# Designing a minibinder for a ribonuclease P protein

The target is the ribonuclease P protein component from Tsukamurella.

Target sequence: MLPARYRMSSSRDFATAIKGGRRVGRRSIVVHVMNPAQPAMAFETASPATASERVPGLVVSGNRSMPVVPAPRVGLIVSKAVGNAVARHAVARRLRAAAATLVDELDDGALVVIRALRTATDESSDELAAQLRSGLIKLGAL

Starting binder: PRRYFFRVRRPGAAAAPPDAANDAGYDFFVVESNASYDEMRRRLRRRYGAASVDMDEAEGWSLD

The predicted pose of the binder on its target:
């Protein structure tokens, strides 16, 4: 079971991973990954020619604390081509199990969306985990 | 509201089956709407052309 802190619940996060991320297909899934963006760090910029030398009384700002990088988040899209509601629930359950074996290896802040394809009903959770790992390695997320 | 996932083929790109790993010629979108699946599919096919758009419902992650 995928712990709740790893669940992608926001349509914005889905759109970010799907539209802004990279993707790769495997036999029964397509994997989308958006790697976390680095925060802009004004106080980490060492640009002495601009800020320090020309501005009398320049106040050096304090630390930009709080690099709160959330846990990786995983979202699922189970195509209607997979089958009826029972079949789609079974596939989603296997995908959550597959994702749960891998989330500790993902970088904090990563957004992963897994799209199940027609053949996913034929896959065990172990087979889906292997495809997910392969896709994540290909995309540089593992 | 329902969350719909669809893809639209770029002009000049080769068509790919929905389950193909090679879908590089497509742009991907997510939209929220209260429209039913059939109504949304009809709208998208009319807007983009039936040969250029494929849609699935994106609510699959909410399945328990």
């Amino acid at each position: 079971m995928l712990p709740a802190r790893y669940r992608m619940s926001s349509s914005r996060d889905f759109a970010t991973a799907i539209k802004g991320g990279r993707r790769v297909g495997r036999r029964s899934i397509v994997v989308h990954v958006m790697n976390p963006a680095q925060p802009a760090m004004a106080f980490e910029t060492a640009s002495p020619a601009t800020a320090s030398e020309r501005v009398p009384g320049l106040v050096v700002s304090g630390n930009r604390s709080m690099p709160v990088v959330p846990a990786p988040r995983v979202g699922l899209i189970v195509s209607k081509a997979v089958g009826n509601a029972v079949a789609r629930h079974a596939v989603a359950r296997r995908l959550r199990a597959a994702a749960a074996t891998l989330v500790d290896e993902l970088d904090d802040g990563a957004l992963v969306v897994i799209r199940a394809l027609r053949t996913a009903t034929d896959e065990s959770s172990d087979e889906l985990a292997a495809q997910l790992r392969s896709g994540l390695i290909k995309l540089g997320a593992l | 509201p329902r969350r719909y996932f669809f893809r639209v083929r770029r002009p000049g790109a080769a068509a790919a089956p929905p389950d193909a790993a090679n879908d590089a010629g497509y742009d991907f979108f997510v939209v929220e709407s209260n429209a039913s699946y059939d109504e949304m599919r009809r709208r998208l096919r009319r807007r983009y052309g039936a040969a250029s758009v494929d849609m699935d419902e994106a609510e699959g992650w909410s399945l328990d």

Nothing here is measured in the lab: structures and binding outcomes alike are computational predictions.

## The surface around target F14 and I18

The thing to know about the binder mutation G60F is that it greatly strengthens the predicted interaction. The starting design has no reliable placement on the target, whereas this mutant settles with F60, on its fourth strand, against target F14 and I77. The ring probably supplies a hydrophobic anchor that glycine cannot. This becomes the reference, the best design so far and the basis for further mutations.

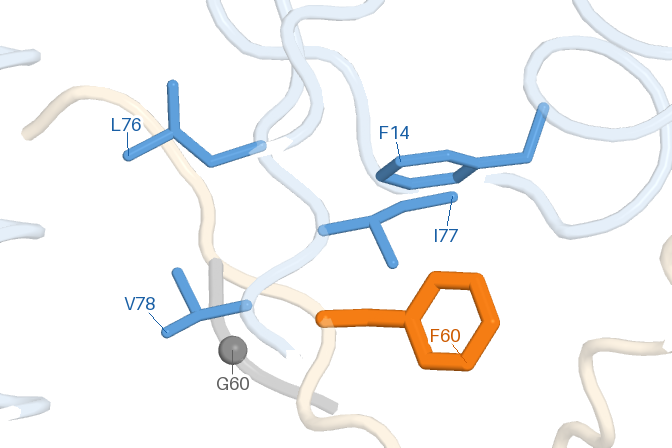
G60F beside target F14 and I77, with the old residue in gray, the new in orange and the target's in blue. In every panel, a dashed line is a polar contact in that particular model; a bond that most other predictions lack is treated as absent in the text.

A quick pass on F29L with V30D: predicted binding suffers badly. In the reference, binder F29 rests on target K19, and V30 on target F14, A15 and I18. The mutant has no dependable pose. Burying a charge in that greasy patch is a likely cause, though F29L may contribute.

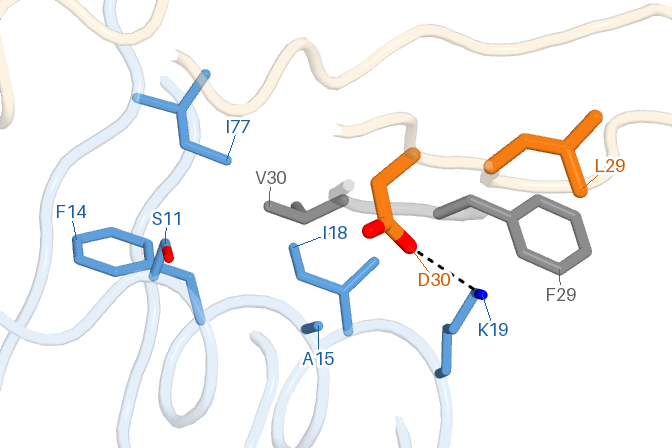
V30D and F29L near target F14, A15, I18 and K19.

Applied to the reference, F5L disfavors modelled binding. Leucine keeps the first strand's contacts with target I18 and I77 but loses target R115. Hydrophobicity alone seems insufficient to replace the ring's reach, so F5 stays.

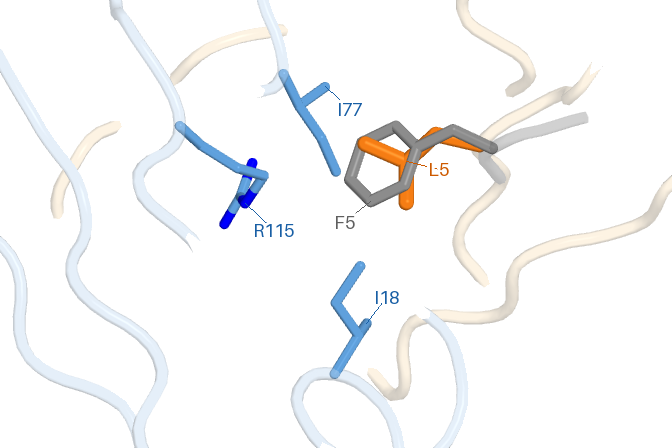
F5L with target I18, I77 and R115.

## The fourth strand and the tail

Combining A58S and F60M sharply weakens the predicted interaction. Binder position 58 only grazes the target either way, and M60 still meets target F14 and I77. A flexible chain may fill that site less well than a flat ring, but neither mutation is tested alone.

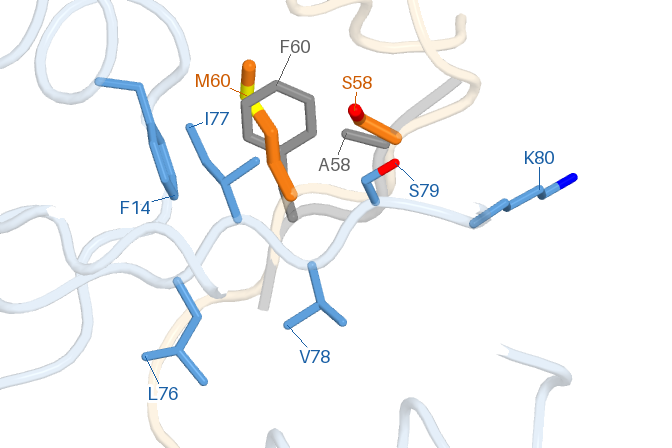
F60M and A58S near target F14, I77 and S79.

F5I with L63W looks roughly neutral for computed binding. In the binder's tail, W63 adds contacts with target R7 and G75 and a hydrogen bond to the target V74 backbone. Meanwhile, binder I5 loses target I18, and binder R3 loses its hydrogen bonds to the target. Gains and losses may cancel, and the reference stands.

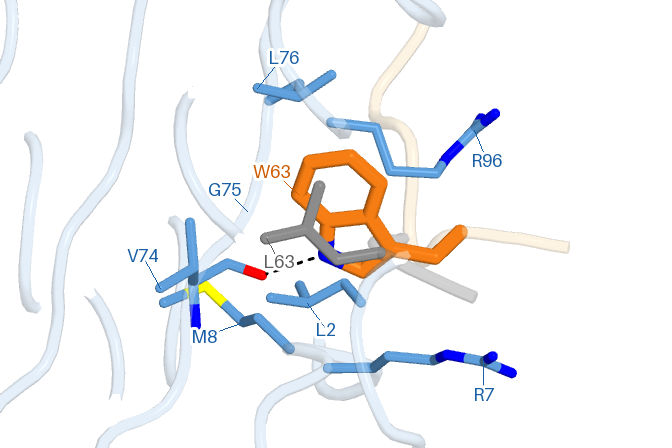
L63W among target L2, R7, V74 and R96.

Made together, E59M and S62K strongly disfavor predicted binding. Binder M59 keeps its backbone hydrogen bond with target V78 but cannot form glutamate's salt bridge to target R88. Binder K62 gives up serine's contacts with target R7 and R96, perhaps repelled by those arginines. Neither is kept.

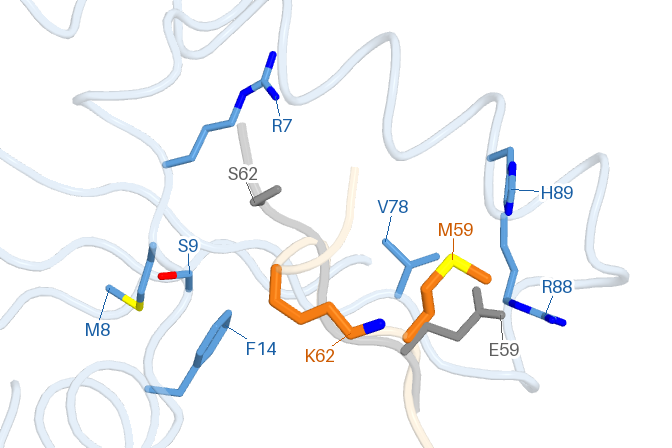
E59M and S62K with target R7, V78 and R88.

What matters about F28L with E59Q is that the pair strengthens the modelled interaction. Binder L28 still touches target R23 but leaves target R115, while binder Q59 swaps the salt bridge to target R88 for a hydrogen bond. These contacts do not readily explain the gain. Both mutations enter the reference.

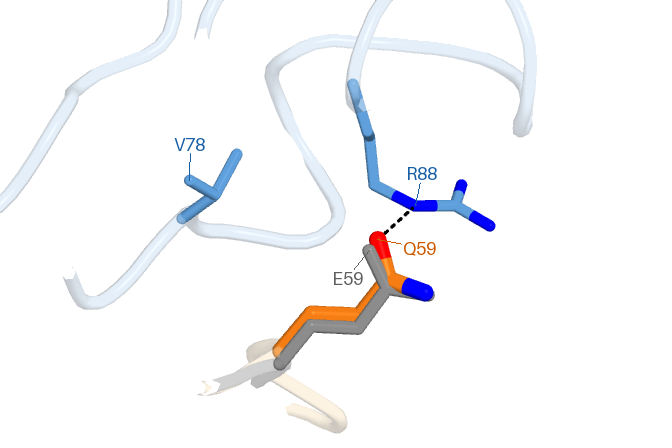
E59Q beside target V78 and R88.

The short version of Q59D with S62D: predicted binding improves, and both carry forward. Binder D59 restores the salt bridge to target R88. Position 62 moves from target M8 to R7, and its backbone bonds to target R96. Binder E57 also regains its backbone pairing with target K80. Short acidic side chains plausibly suit this basic surface.

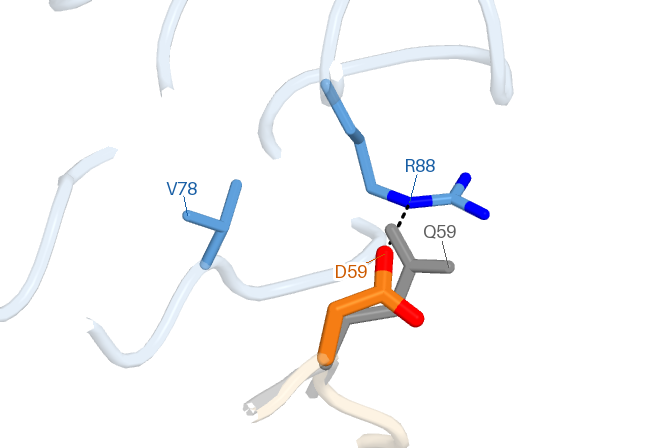
Q59D beside target V78 and R88.

## The long loop and the strands

On the new reference, A21I with V30I heavily disfavors computed binding. Binder I21 extends the loop's contact from target G25 to R26, R27 and L117, but I30 loses target A15, and binder D23 no longer lies against target R23. The extra bulk may disturb the fit, and the pair is dropped.

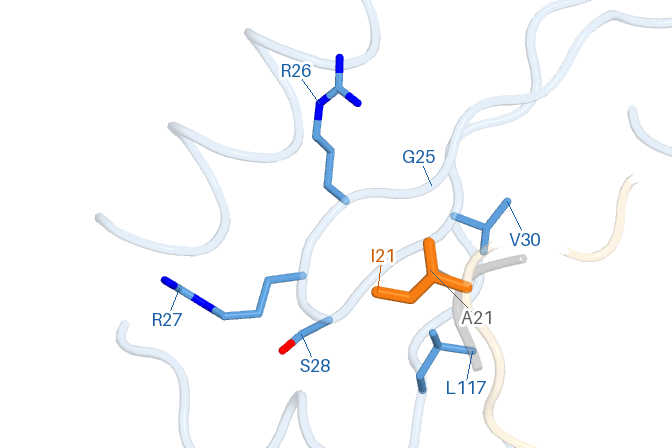
A21I near target G25, R26, R27 and L117.

The thing to know about A20D with D23A is that it leaves the predicted interaction about the same. Binder position 20 has little contact to lose. Binder A23 keeps a backbone hydrogen bond to target R23 but gives up salt bridges to target R23 and R115. Those bridges may be worth little, or D20 may compensate by preserving the loop's charge. The reference is unchanged.

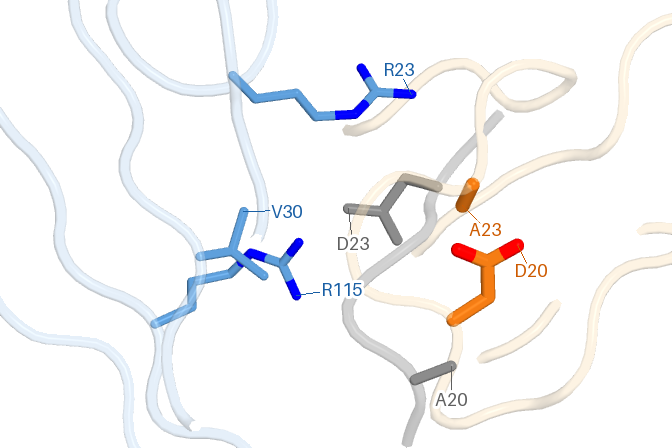
D23A and A20D with target R23 and R115.

A quick look at R3L with L63I: modelled binding worsens. Binder L3 cannot make arginine's hydrogen bonds to target S11 and the S9 backbone, and it loses target F14. Binder I63, branched closer to the backbone than leucine, loses target V74 and A99. Either loss could matter, and neither mutation is kept.

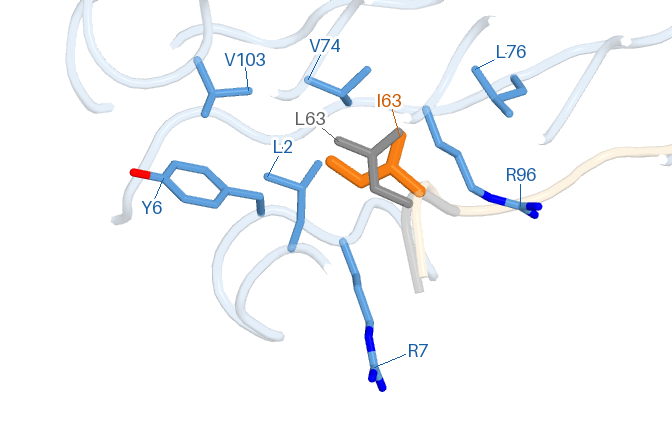
L63I among target L2, V74, L76 and R96.

Applied together, D23Q and D59M strongly disfavor predicted binding. The backbone hydrogen bonds at both positions survive, but the salt bridges to target R23, R115 and R88 disappear. Since losing binder D23 is tolerated alongside A20D, suspicion falls on M59, now present in a second poor mutant.

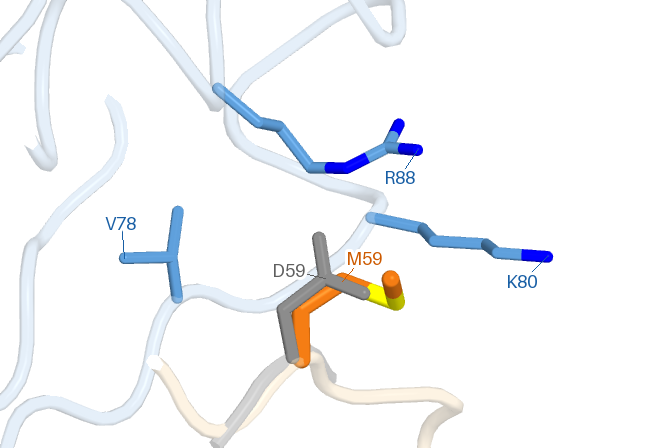
D59M near target V78, K80 and R88.

## Around target L76, R88 and R96

Pairing L28F with W61Q greatly weakens the computed interaction. Binder F28 adds target H32 and R115 to its contacts. Binder Q61 keeps its backbone pairing with target L76 and bonds to target R96, but loses tryptophan's contacts with target V78, R88 and H89. A polar side chain may sit poorly against that leucine, though undoing F28L could also cost something.

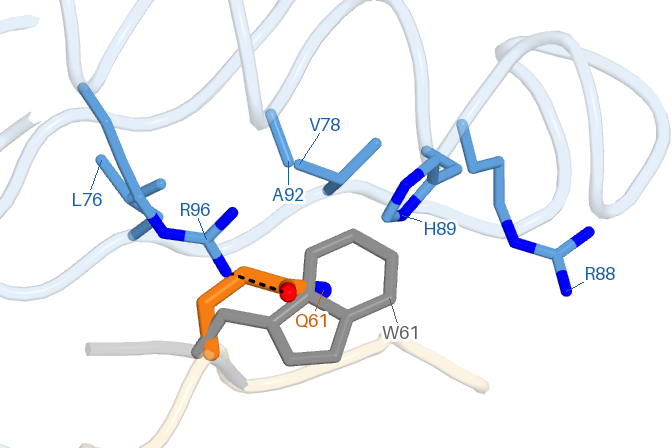
W61Q with target L76, A92 and R96.

In brief, D19W with D62E is predicted to hurt binding badly. Binder W19 only brushes target R118, where aspartate makes a salt bridge. Binder E62 keeps its charge and touches target R7 and S9, but loses the backbone hydrogen bond to target R96. Length may matter here as well as charge, and both aspartates stay.

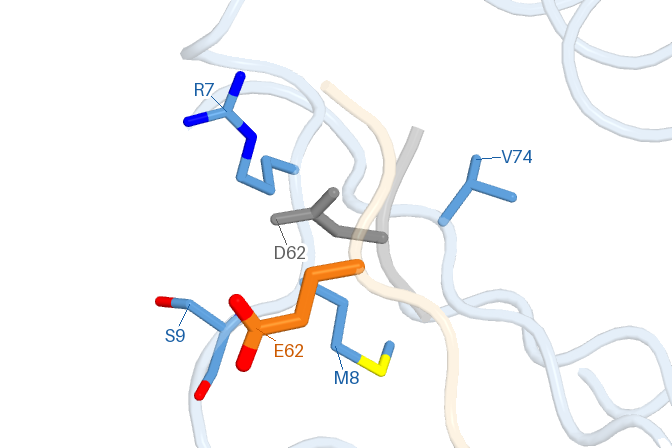
D62E beside target R7, M8 and S9.

Added to the reference, Y26F and D59Q strongly disfavor modelled binding. Binder positions 26 and 23 both lose backbone hydrogen bonds to target R23, and binder Q59 trades the target R88 salt bridge for a hydrogen bond. An earlier reference accommodates Q59, so the missing tyrosine hydroxyl may contribute, perhaps by unsettling the neighboring loop.

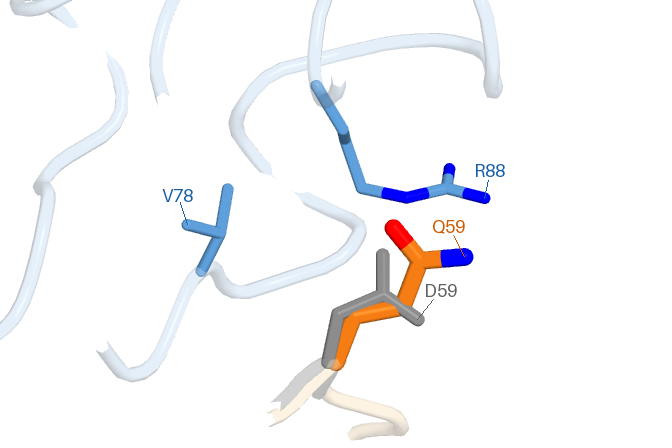
D59Q beside target V78 and R88.

The key point about D56M with W61L is that it strengthens the predicted interaction. Binder position 56 goes from grazing target S79 and A81 to making no lasting contact. Binder L61 keeps its backbone pairing and side-chain contact with target L76 while shedding tryptophan's other partners, and binder D59 now nestles against target R88. Leucine may simply fit more easily, though the contacts leave the gain uncertain in origin. Both mutations join the reference.

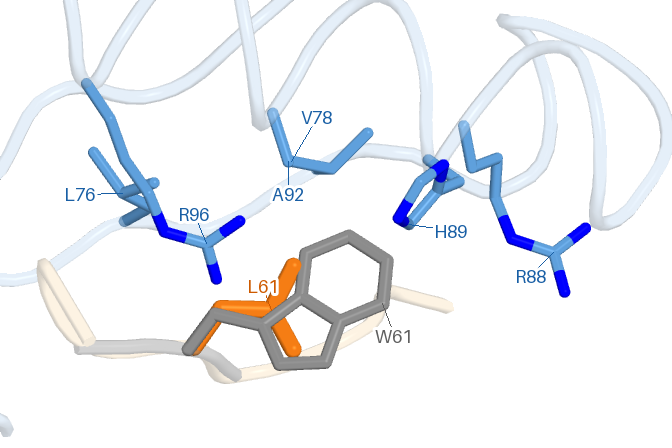
W61L with target L76, V78, R88 and A92.

A quick pass on F60G with L61W: computed binding falls steeply. Removing the binder's ring ends its contact with target F14 and I77, and the pose shifts. Binder W61 loses the backbone pairing with target L76 and lands by target L2 and V74, where the reference places its tail. This supports the idea that binder F60 holds the strand in register.

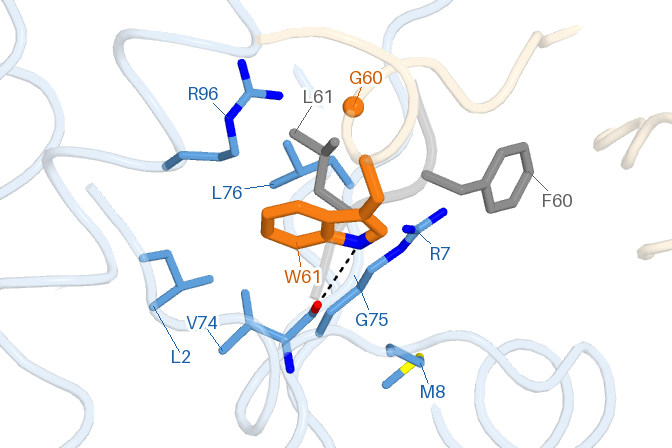
L61W and F60G near target L2, V74, L76 and R96, with the old binder laid onto the new pose.

## The patch at target R23 and R115

Applied to the reference, A24Q with L28D disfavors predicted binding. Binder position 24 only skims target R23 either way. Binder D28 gains salt bridges to target R23 and R115, while binder F5 loses target I77. The new bridges may not repay the cost of stripping water from aspartate, and the pair is dropped.

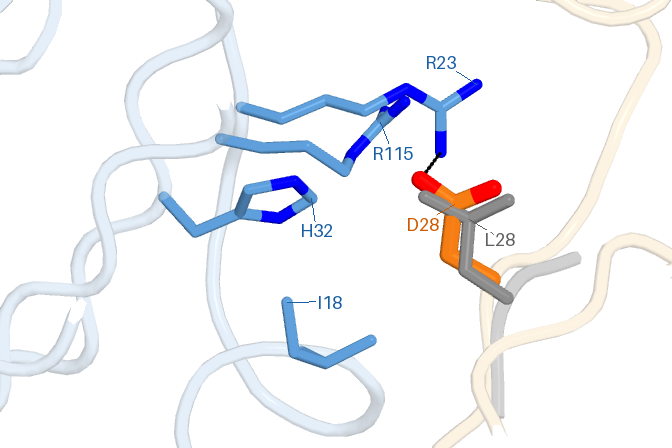
L28D among target I18, R23, H32 and R115.

## The whole interface

The best design carries F28L, D56M, E59D, G60F, W61L and S62D. It has a confidently modelled interface and is predicted to bind far better than the start.

Final binder: PRRYFFRVRRPGAAAAPPDAANDAGYDLFVVESNASYDEMRRRLRRRYGAASVDMMEADFLDLD

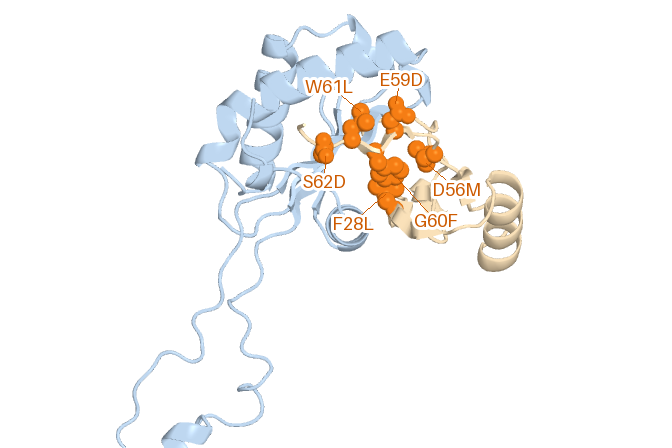
The final complex, with the target in pale blue, the binder in pale orange and the mutated side chains as orange spheres.

The predictions favor a binder whose positions 57, 59 and 61 pair backbone to backbone with target K80, V78 and L76. Phenylalanine at binder position 60, against target F14 and I77, has the clearest support, and phenylalanine also beats leucine at position 5.

The other preferences come from paired mutations and are less certain. On the binder, they point to aspartate at 59 for target R88 and at 62 near target R7, leucines at 28, 61 and 63, and a small hydrophobic valine at 30. They also favor keeping binder R3, D19 and Y26 for their polar contacts.

The predictions argue against glycine or methionine at binder position 60, methionine at 59, aspartate at 28 or 30, glutamine at 61, and long charged side chains at 62. Extra contacts and salt bridges are no guarantee of better modelled binding, so the priority is to preserve the strand pairing and the hydrophobic fit around target F14, I18 and I77.